# A nanobody against a cupin domain

The starting design was a 115-residue nanobody set against a cupin domain-containing protein from Bacillales.

Target: MNFPIEQVFSLSAAIAYRHNQIKSTVLISENNTNIVMYAMDSEESISSESSPNRKMVFVLDGSLNITINQTSYALHIGDSFVIDKNTQHAIEALERCKFVQINYNNKEI

Starting design: QLQLVESGGGLVQAGGSMRLSCAASRNIDYLILGWHRQAPGKQRELVAKIGGTSPYYADSVKGRFTISRDNTKNTVYLQMNSLKVEDTAVYYCAARYIGFSFGYWGQGTQVTVSS

The two are predicted to dock like this:
């Protein structure tokens, strides 16, 4: 995805909801960093068995739950949450939601 | 939720060909899809995966296997050519979202390559 240079733009506006779907747009994909924006329709969920990297979730629109070890954390617009490496987790749309997911490495090659 | 069902496995002679199919219960447009296999007594291994870019293949199958997808049918395929006895395994279809690990698995289909 190519972003406008020296122009103000909205990340949230760059991805649209789709009925009964989870959409994604890759924002940055380099070496140790993967940044992906998601739009999830209501009641959608994503499960992950593990992640080799630490992950930050930042909510752009709506609300979601992150579940780790049967504990759920509710996030709303502007909220962030960090998931440690090698952690099983799930993300569940409480209402339709948009979030940015940042996977980053602690200097591993 | 997303469910995956493999089909197309069976018995084939070495040097033969076989095509596996994996039907998804929902839209696959934004998924990374993969085929893994597990031979008896061995660890499950990634064979091929396909997302929005060029496919990936394990060295052991490169040039012989081709992964493809048909998003209109919510289906992913593995074309296996020039089969070897060493390709004998249970083959699993798997799916993940970008930035997540594989979290959705089929039940597997047996592929047996006889000499």
């Amino acid at each position: 995805m190519n972003f406008p240079i020296e122009q103000v733009f909205s990340l949230s506006a760059a991805i649209a909801y789709r009925h009964n779907q989870i959409k994604s747009t890759v924002l940055i994909s380099e070496n140790n960093t993967n940044i992906v924006m998601y739009a999830m329709d209501s009641e959608e969920s994503i499960s992950s068995e593990s992640s080799p990297n630490r992950k930050m979730v930042f909510v752009l629109d709506g609300s979601l739950n992150i579940t780790i070890n049967q504990t759920s954390y509710a996030l709303h617009i502007g909220d962030s949450f960090v998931i440690d490496k090698n952690t099983q987790h799930a993300i569940e749309a409480l209402e339709r939601c948009k979030f940015v997911q940042i996977n980053y490495n602690n200097k591993e090659i | 939720q997303l469910q995956l069902v493999e089909s197309g496995g069976g018995l084939v002679q070495a040097g033969g060909s076989m095509r596996l199919s994996c039907a998804a219960s929902r839209n696959i447009d934004y998924l990374i899809l993969g085929w893994h296999r597990q031979a008896p007594g061995k660890q499950r291994e990634l064979v091929a995966k396909i997302g929005g870019t060029s496919p990936y293949y394990a060295d052991s199958v490169k040039g012989r296997f081709t992964i493809s997808r048909d998003n209109t049918k919510n289906t992913v395929y593995l074309q296996m050519n020039s089969l070897k006895v060493e390709d004998t395994a249970v083959y699993y279809c798997a799916a993940r979202y970008i930035g997540f690990s594989f979290g959705y698995w089929g039940q597997g289909t047996q592929v047996t390559v006889s000499s």

Structures and binding effects alike were computed, and none was measured. Numbering runs sequentially along each chain and follows no antibody scheme.

The binder's CDR3 lay against the target's strands, with Tyr97, Ile98 and Phe100 meeting mostly nonpolar side chains, and Gly99, Ser101 and Tyr104 supplying hydrogen bonds. Alongside it, CDR1 reached the target's Asn20 to Ser24 stretch, while framework residues Gln1 and Trp105 hydrogen-bonded to target Ser45 and Glu49. This design served as the first lead.

## CDR3 and the target's strands

The first design was Y97L+F102Y. Binder Tyr97 had rested against target Ile22, Tyr38 and Ile46, while Phe102 only grazed target Glu49. The variant was dropped, being predicted to bind far worse than the current lead. It could not be placed reliably on the target. Leucine may have covered too little of the ring's footprint, though neither change was tested alone.

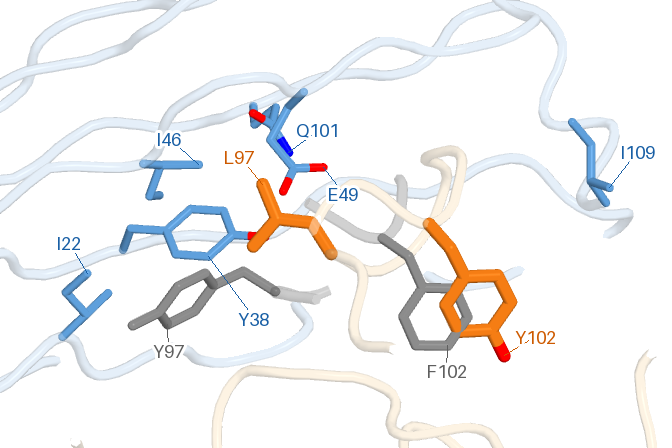
Y97L+F102Y near target Ile22, Tyr38, Ile46 and Glu49, with old side chains gray, new ones orange and target residues blue. These views use one predicted model apiece and draw its polar contacts as dashes; only those that persist from model to model count as bonds in the text.

G99W+F100L altered two neighbors. The backbone of binder Gly99 had hydrogen-bonded to target Lys55 and Gln101, and binder Phe100 had sat among target Tyr38, Ile46, Ser48, Ile91 and Gln101. Predicted association was strongly disfavored relative to the current lead. No dependable structure emerged, but tryptophan plausibly crowded a spot where the backbone came close to the target.

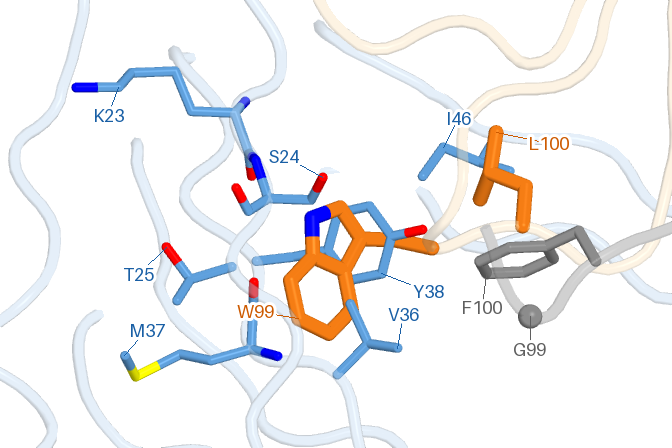
G99W+F100L laid onto the earlier design's pose, near target Ser24, Val36, Tyr38 and Ile46.

Y30D+F100N replaced binder Tyr30, which had leaned on target Lys23 and Ser24, along with the Phe100 ring in its pocket. Versus the current lead, it was predicted to bind far worse. Its placement was uncertain, but trading two rings for small polar groups probably sacrificed much nonpolar contact.

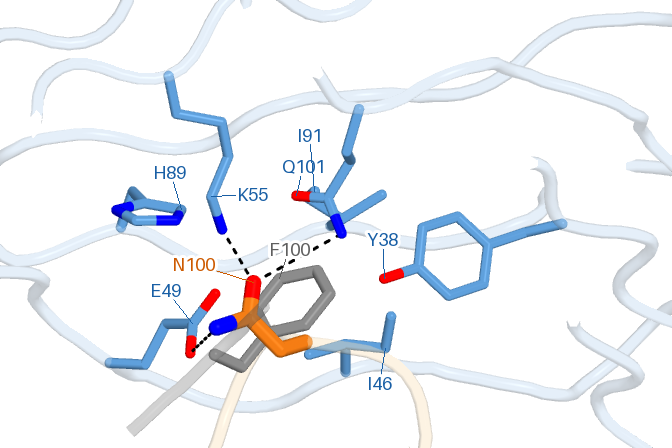
F100N with target Tyr38, Ile46, Lys55, Ile91 and Gln101.

Next came I98P+Y104F. Binder Ile98 had touched target Val26 and Val36, its backbone hydrogen-bonding to target Tyr38 and Gln101, while binder Tyr104 had bonded to the backbone of target Ser47. With these changes, predicted binding weakened, and the new contacts were unclear. Proline restricts the backbone and lacks an amide hydrogen, and phenylalanine lacks a hydroxyl, so either could have disturbed hydrogen bonding.

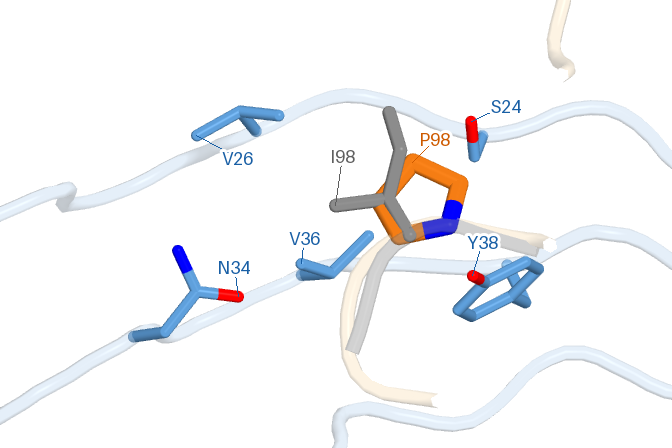
I98P beside target Val26, Val36 and Tyr38.

I98V+G103A shortened the binder side chain facing those valines and added a methyl at Gly103, which had brushed target Ser47 and Glu49. This variant was discarded, with far worse predicted binding. No trustworthy pose explained so large a response to such small changes, although it suggested a closely fitted loop.

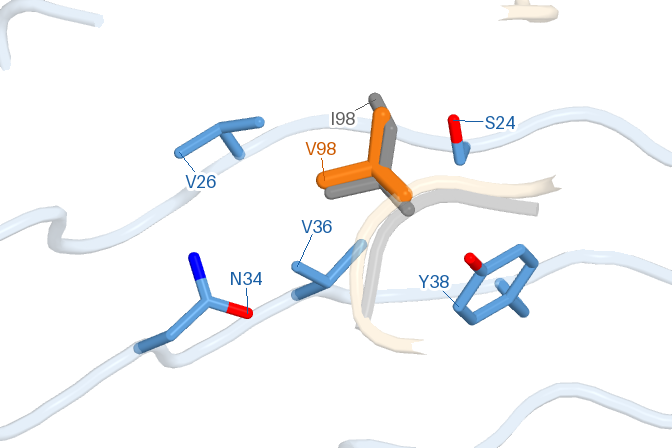
I98V beside target Val26, Val36 and Tyr38.

## CDR1 alongside CDR3

R26T+G99T changed binder Arg26, which had formed a salt bridge with target Glu44 and a hydrogen bond to the target's Asn20 backbone, and Gly99, the partner of target Lys55 and Gln101. Computed association was heavily disfavored relative to the current lead. The geometry was unresolved, leaving both the lost charge and the branched replacement for glycine as possible causes.

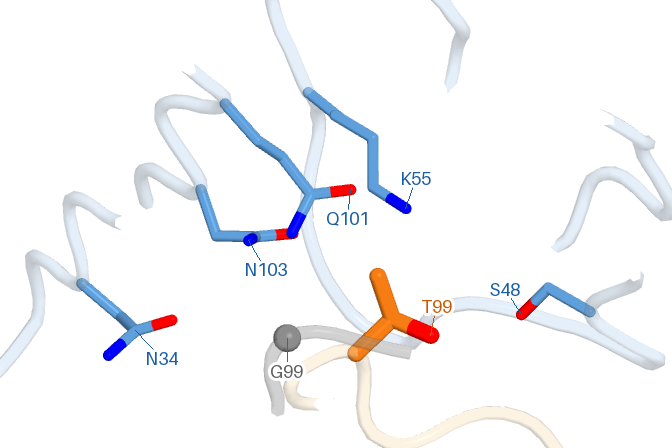
G99T laid onto the earlier design's pose, near target Asn34, Lys55 and Gln101.

F100Y+S101N added a hydroxyl to the pocket ring and replaced binder Ser101, which had hydrogen-bonded to target Ser48 and the backbone of target Glu49 and Ser50. Against the current lead, the design was expected to bind worse. It had no well-defined position on the target. Burying a hydroxyl may have been costly, or asparagine may have been too large.

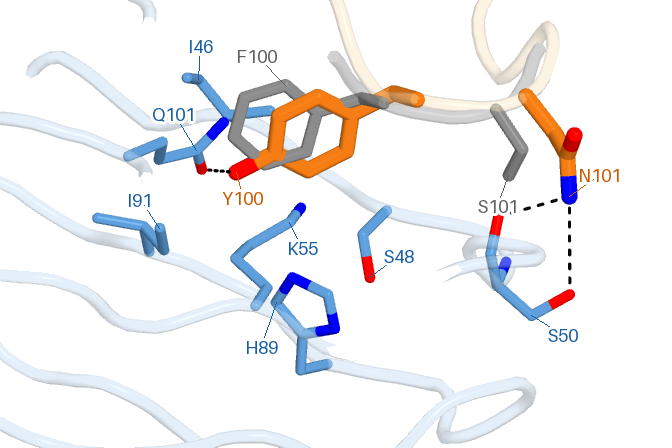
F100Y+S101N among target Ile46, Ser48, Ser50, His89 and Ile91.

I98Y+G103Y put tyrosines in place of binder Ile98, against target Val26 and Val36, and binder Gly103, near target Ser47 and Glu49. With this pair, modelled binding weakened sharply. Crowding seemed a reasonable explanation, but there was no reliable complex to confirm it.

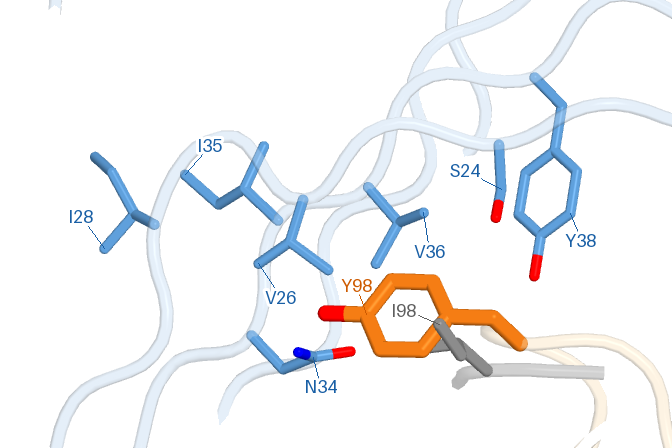
I98Y laid onto the earlier design's pose, near target Val26, Ile28, Val36 and Tyr38.

Y30F+S101G removed the hydroxyl from the binder ring lying on target Lys23 and Ser24, and the serine side chain beside target Ser48 to Ser50. The variant was a keeper, predicted to bind better, and became the current lead. Binder Phe30 retained the ring's contacts. Binder Gly101 kept the backbone hydrogen bond to target Ser48 and bonded backbone to backbone with target Ser50. Nearby, binder Phe102 gained a similar bond with target Glu49, and binder Phe100 reached target His89. Glycine may have let the loop settle closer, although its effect was not separated from that of Y30F.

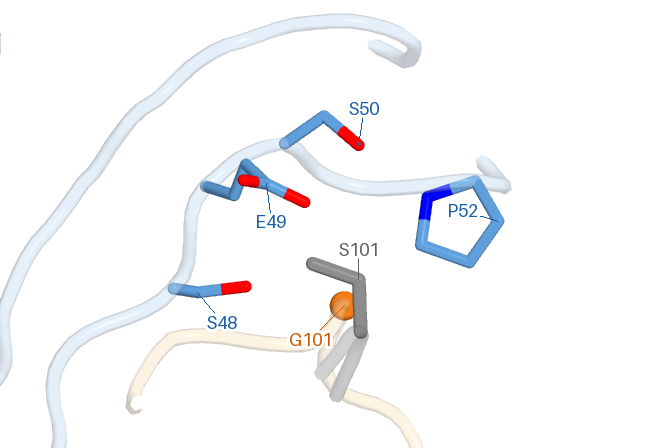
S101G beside target Ser48, Glu49, Ser50 and Pro52.

On that background, R26Y+G99Y replaced the arginine paired with target Glu44 and the glycine bonded to target Lys55 and Gln101. For this binder, predicted association was much less favorable than for the current lead. Its contacts could not be established. Tryptophan, threonine and tyrosine all pointed to little room at binder position 99, though each came with another change.

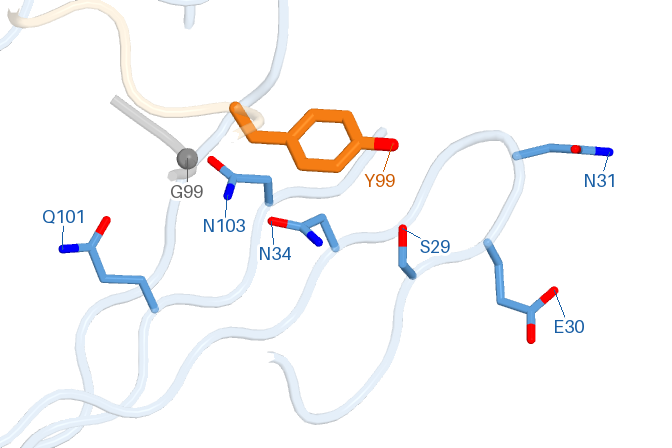
G99Y near target Asn31, Asn34, Gln101 and Asn103.

## The aromatic contacts

F100L+Y104H changed two binder rings. Phe100 had filled a pocket now including target His89 and Phe99, while Tyr104 had lain against target Ser47 and hydrogen-bonded to the backbone of target Ser45 and Ser47. Versus the current lead, computed binding was far worse. The arrangement remained uncertain, but leucine probably underfilled the pocket, and histidine may have lacked tyrosine's reach.

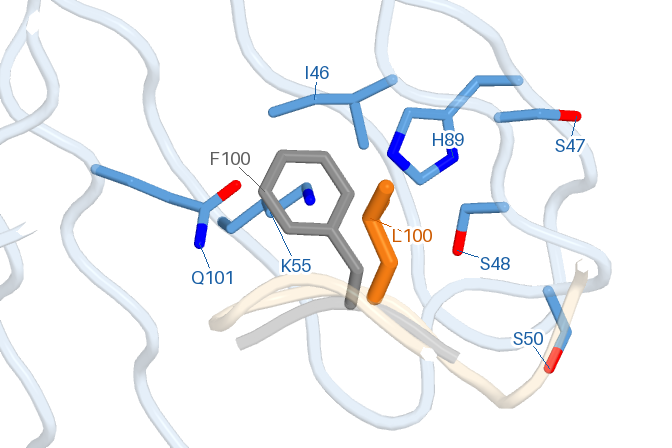
F100L laid onto the earlier design's pose, near target Ile46, Ser48, His89 and Gln101.

F30H+G103Y altered binder Phe30, on target Lys23 and Ser24, and binder Gly103, which had skimmed target Ser47 to Glu49. With these changes, predicted binding fell steeply, and no clear binding mode appeared. A more polar ring at binder position 30 or added bulk at 103 could have been responsible.

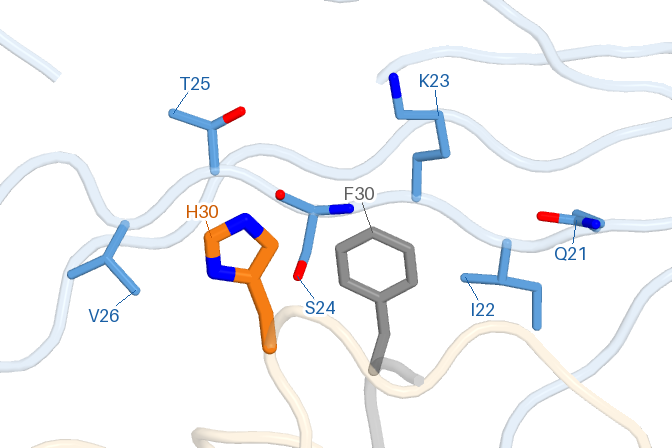
F30H beside target Ile22, Lys23, Ser24 and Thr25.

F30Q+G103T replaced the same ring and the same lightly contacting glycine. The variant was set aside, as it was expected to bind far worse. Its pose was also unreliable. Glutamine offers no aromatic face, and alanine, tyrosine and threonine at binder position 103 had each accompanied a large loss, suggesting a need for glycine's small size or flexibility.

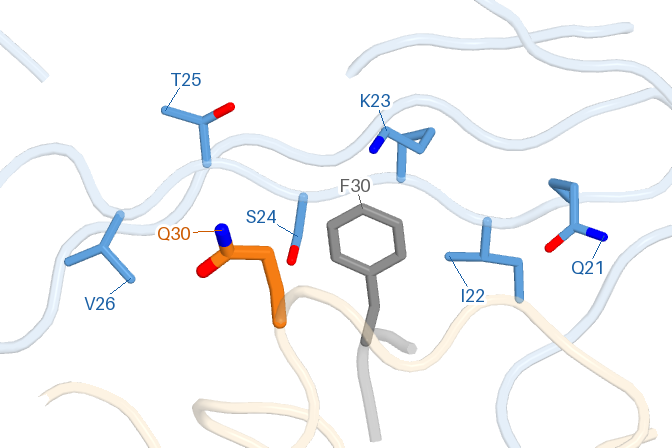
F30Q beside target Ile22, Lys23, Ser24 and Thr25.

N27Q+Y104L lengthened binder Asn27, then in slight contact with target Gln21, and replaced the tyrosine bonded to target Ser45 and Ser47. Modelled association was disfavored relative to the current lead. Binder Gln27 gained a hydrogen bond to target Gln21, but binder Leu104 made no lasting contact. The new bond apparently did not repay the loss of tyrosine's packing and hydrogen bonds.

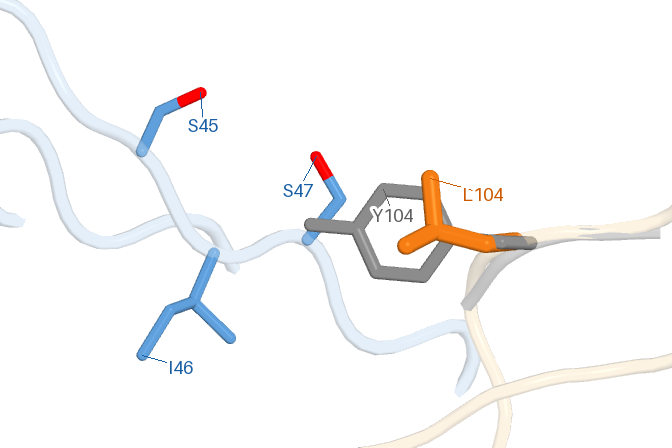
Y104L beside target Ser45, Ile46 and Ser47.

Y97W+F100I enlarged the binder ring against target Ile22, Tyr38 and Ile46 and put a branched side chain in the neighboring Phe100 pocket. Compared with the current lead, it was predicted to bind far worse. It could not be positioned with confidence. Both replacements were hydrophobic, so shape probably mattered as well as nonpolar character.

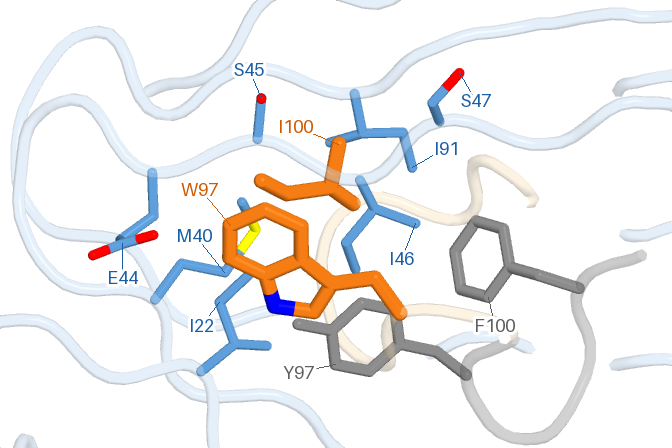
Y97W+F100I laid onto the earlier design's pose, near target Ile22, Met40, Ile46 and Ile91.

## The interface rim and CDR2

D29E+G51D changed binder Asp29 in CDR1 and Gly51 in CDR2, neither of which had touched the target consistently. With this pair, predicted binding improved, and the design became the current lead. Binder Glu29 formed a salt bridge with target Arg18, binder Asp51 made no stable contact, and binder Ile98 lost its backbone bond to target Gln101. Glutamate's extra reach may have helped, but a contribution from G51D could not be excluded.

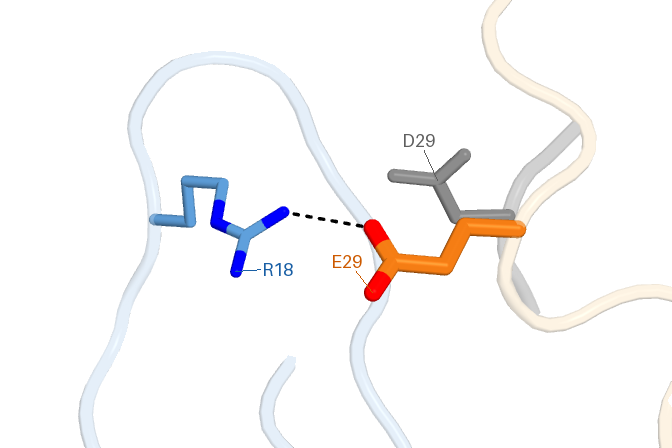
D29E with target Arg18.

S54T+Y56N was added to that lead. Binder Ser54 and Tyr56, both in CDR2, had made no persistent contact with the target. The variant was kept, being predicted to bind better. Neither new residue engaged the target steadily, so their contacts did not explain the gain.

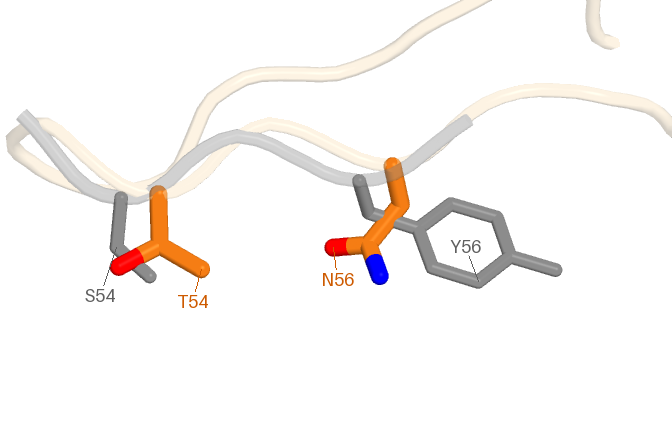
S54T+Y56N, with no target residue close enough to be drawn.

## What the target wants from a binder

The best design carried D29E+Y30F+G51D+S54T+Y56N+S101G and was predicted to bind far better than the start, with moderate confidence in its modelled interface. Framework Arg44 of the binder formed a salt bridge with target Glu49. However, the bridge from binder Glu29 to target Arg18 and the packing of binder Ile98 against the target's valines were no longer among the steady contacts.

Final design: QLQLVESGGGLVQAGGSMRLSCAASRNIEFLILGWHRQAPGKQRELVAKIDGTTPNYADSVKGRFTISRDNTKNTVYLQMNSLKVEDTAVYYCAARYIGFGFGYWGQGTQVTVSS

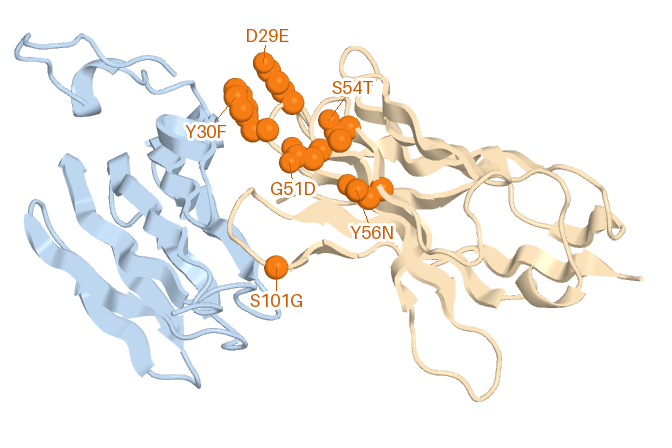
The whole final complex, with the target pale blue, the binder pale orange and side chains that differ from the start as orange spheres.

The predictions favored an interface carried by the binder's CDR3: phenylalanine at 100 for the largely nonpolar pocket, tyrosine at 97 against target Ile22, Tyr38 and Ile46, isoleucine at 98, and tyrosine at 104 to reach the target's backbone. They also favored glycine at binder positions 99, 101 and 103, probably because it let the loop approach closely and hydrogen-bond through its main chain. In CDR1, they favored arginine at 26 opposite target Glu44 and phenylalanine at 30 against target Lys23 and Ser24.

The predictions disfavored designs that added side chains at those glycines, reshaped Ile98 or the contacting CDR3 rings, or put aspartate, histidine or glutamine at binder position 30. Predicted gains came with trimming two hydroxyl-bearing residues and with changes outside the core. Because every design combined two changes, these preferences for single positions remained inferences.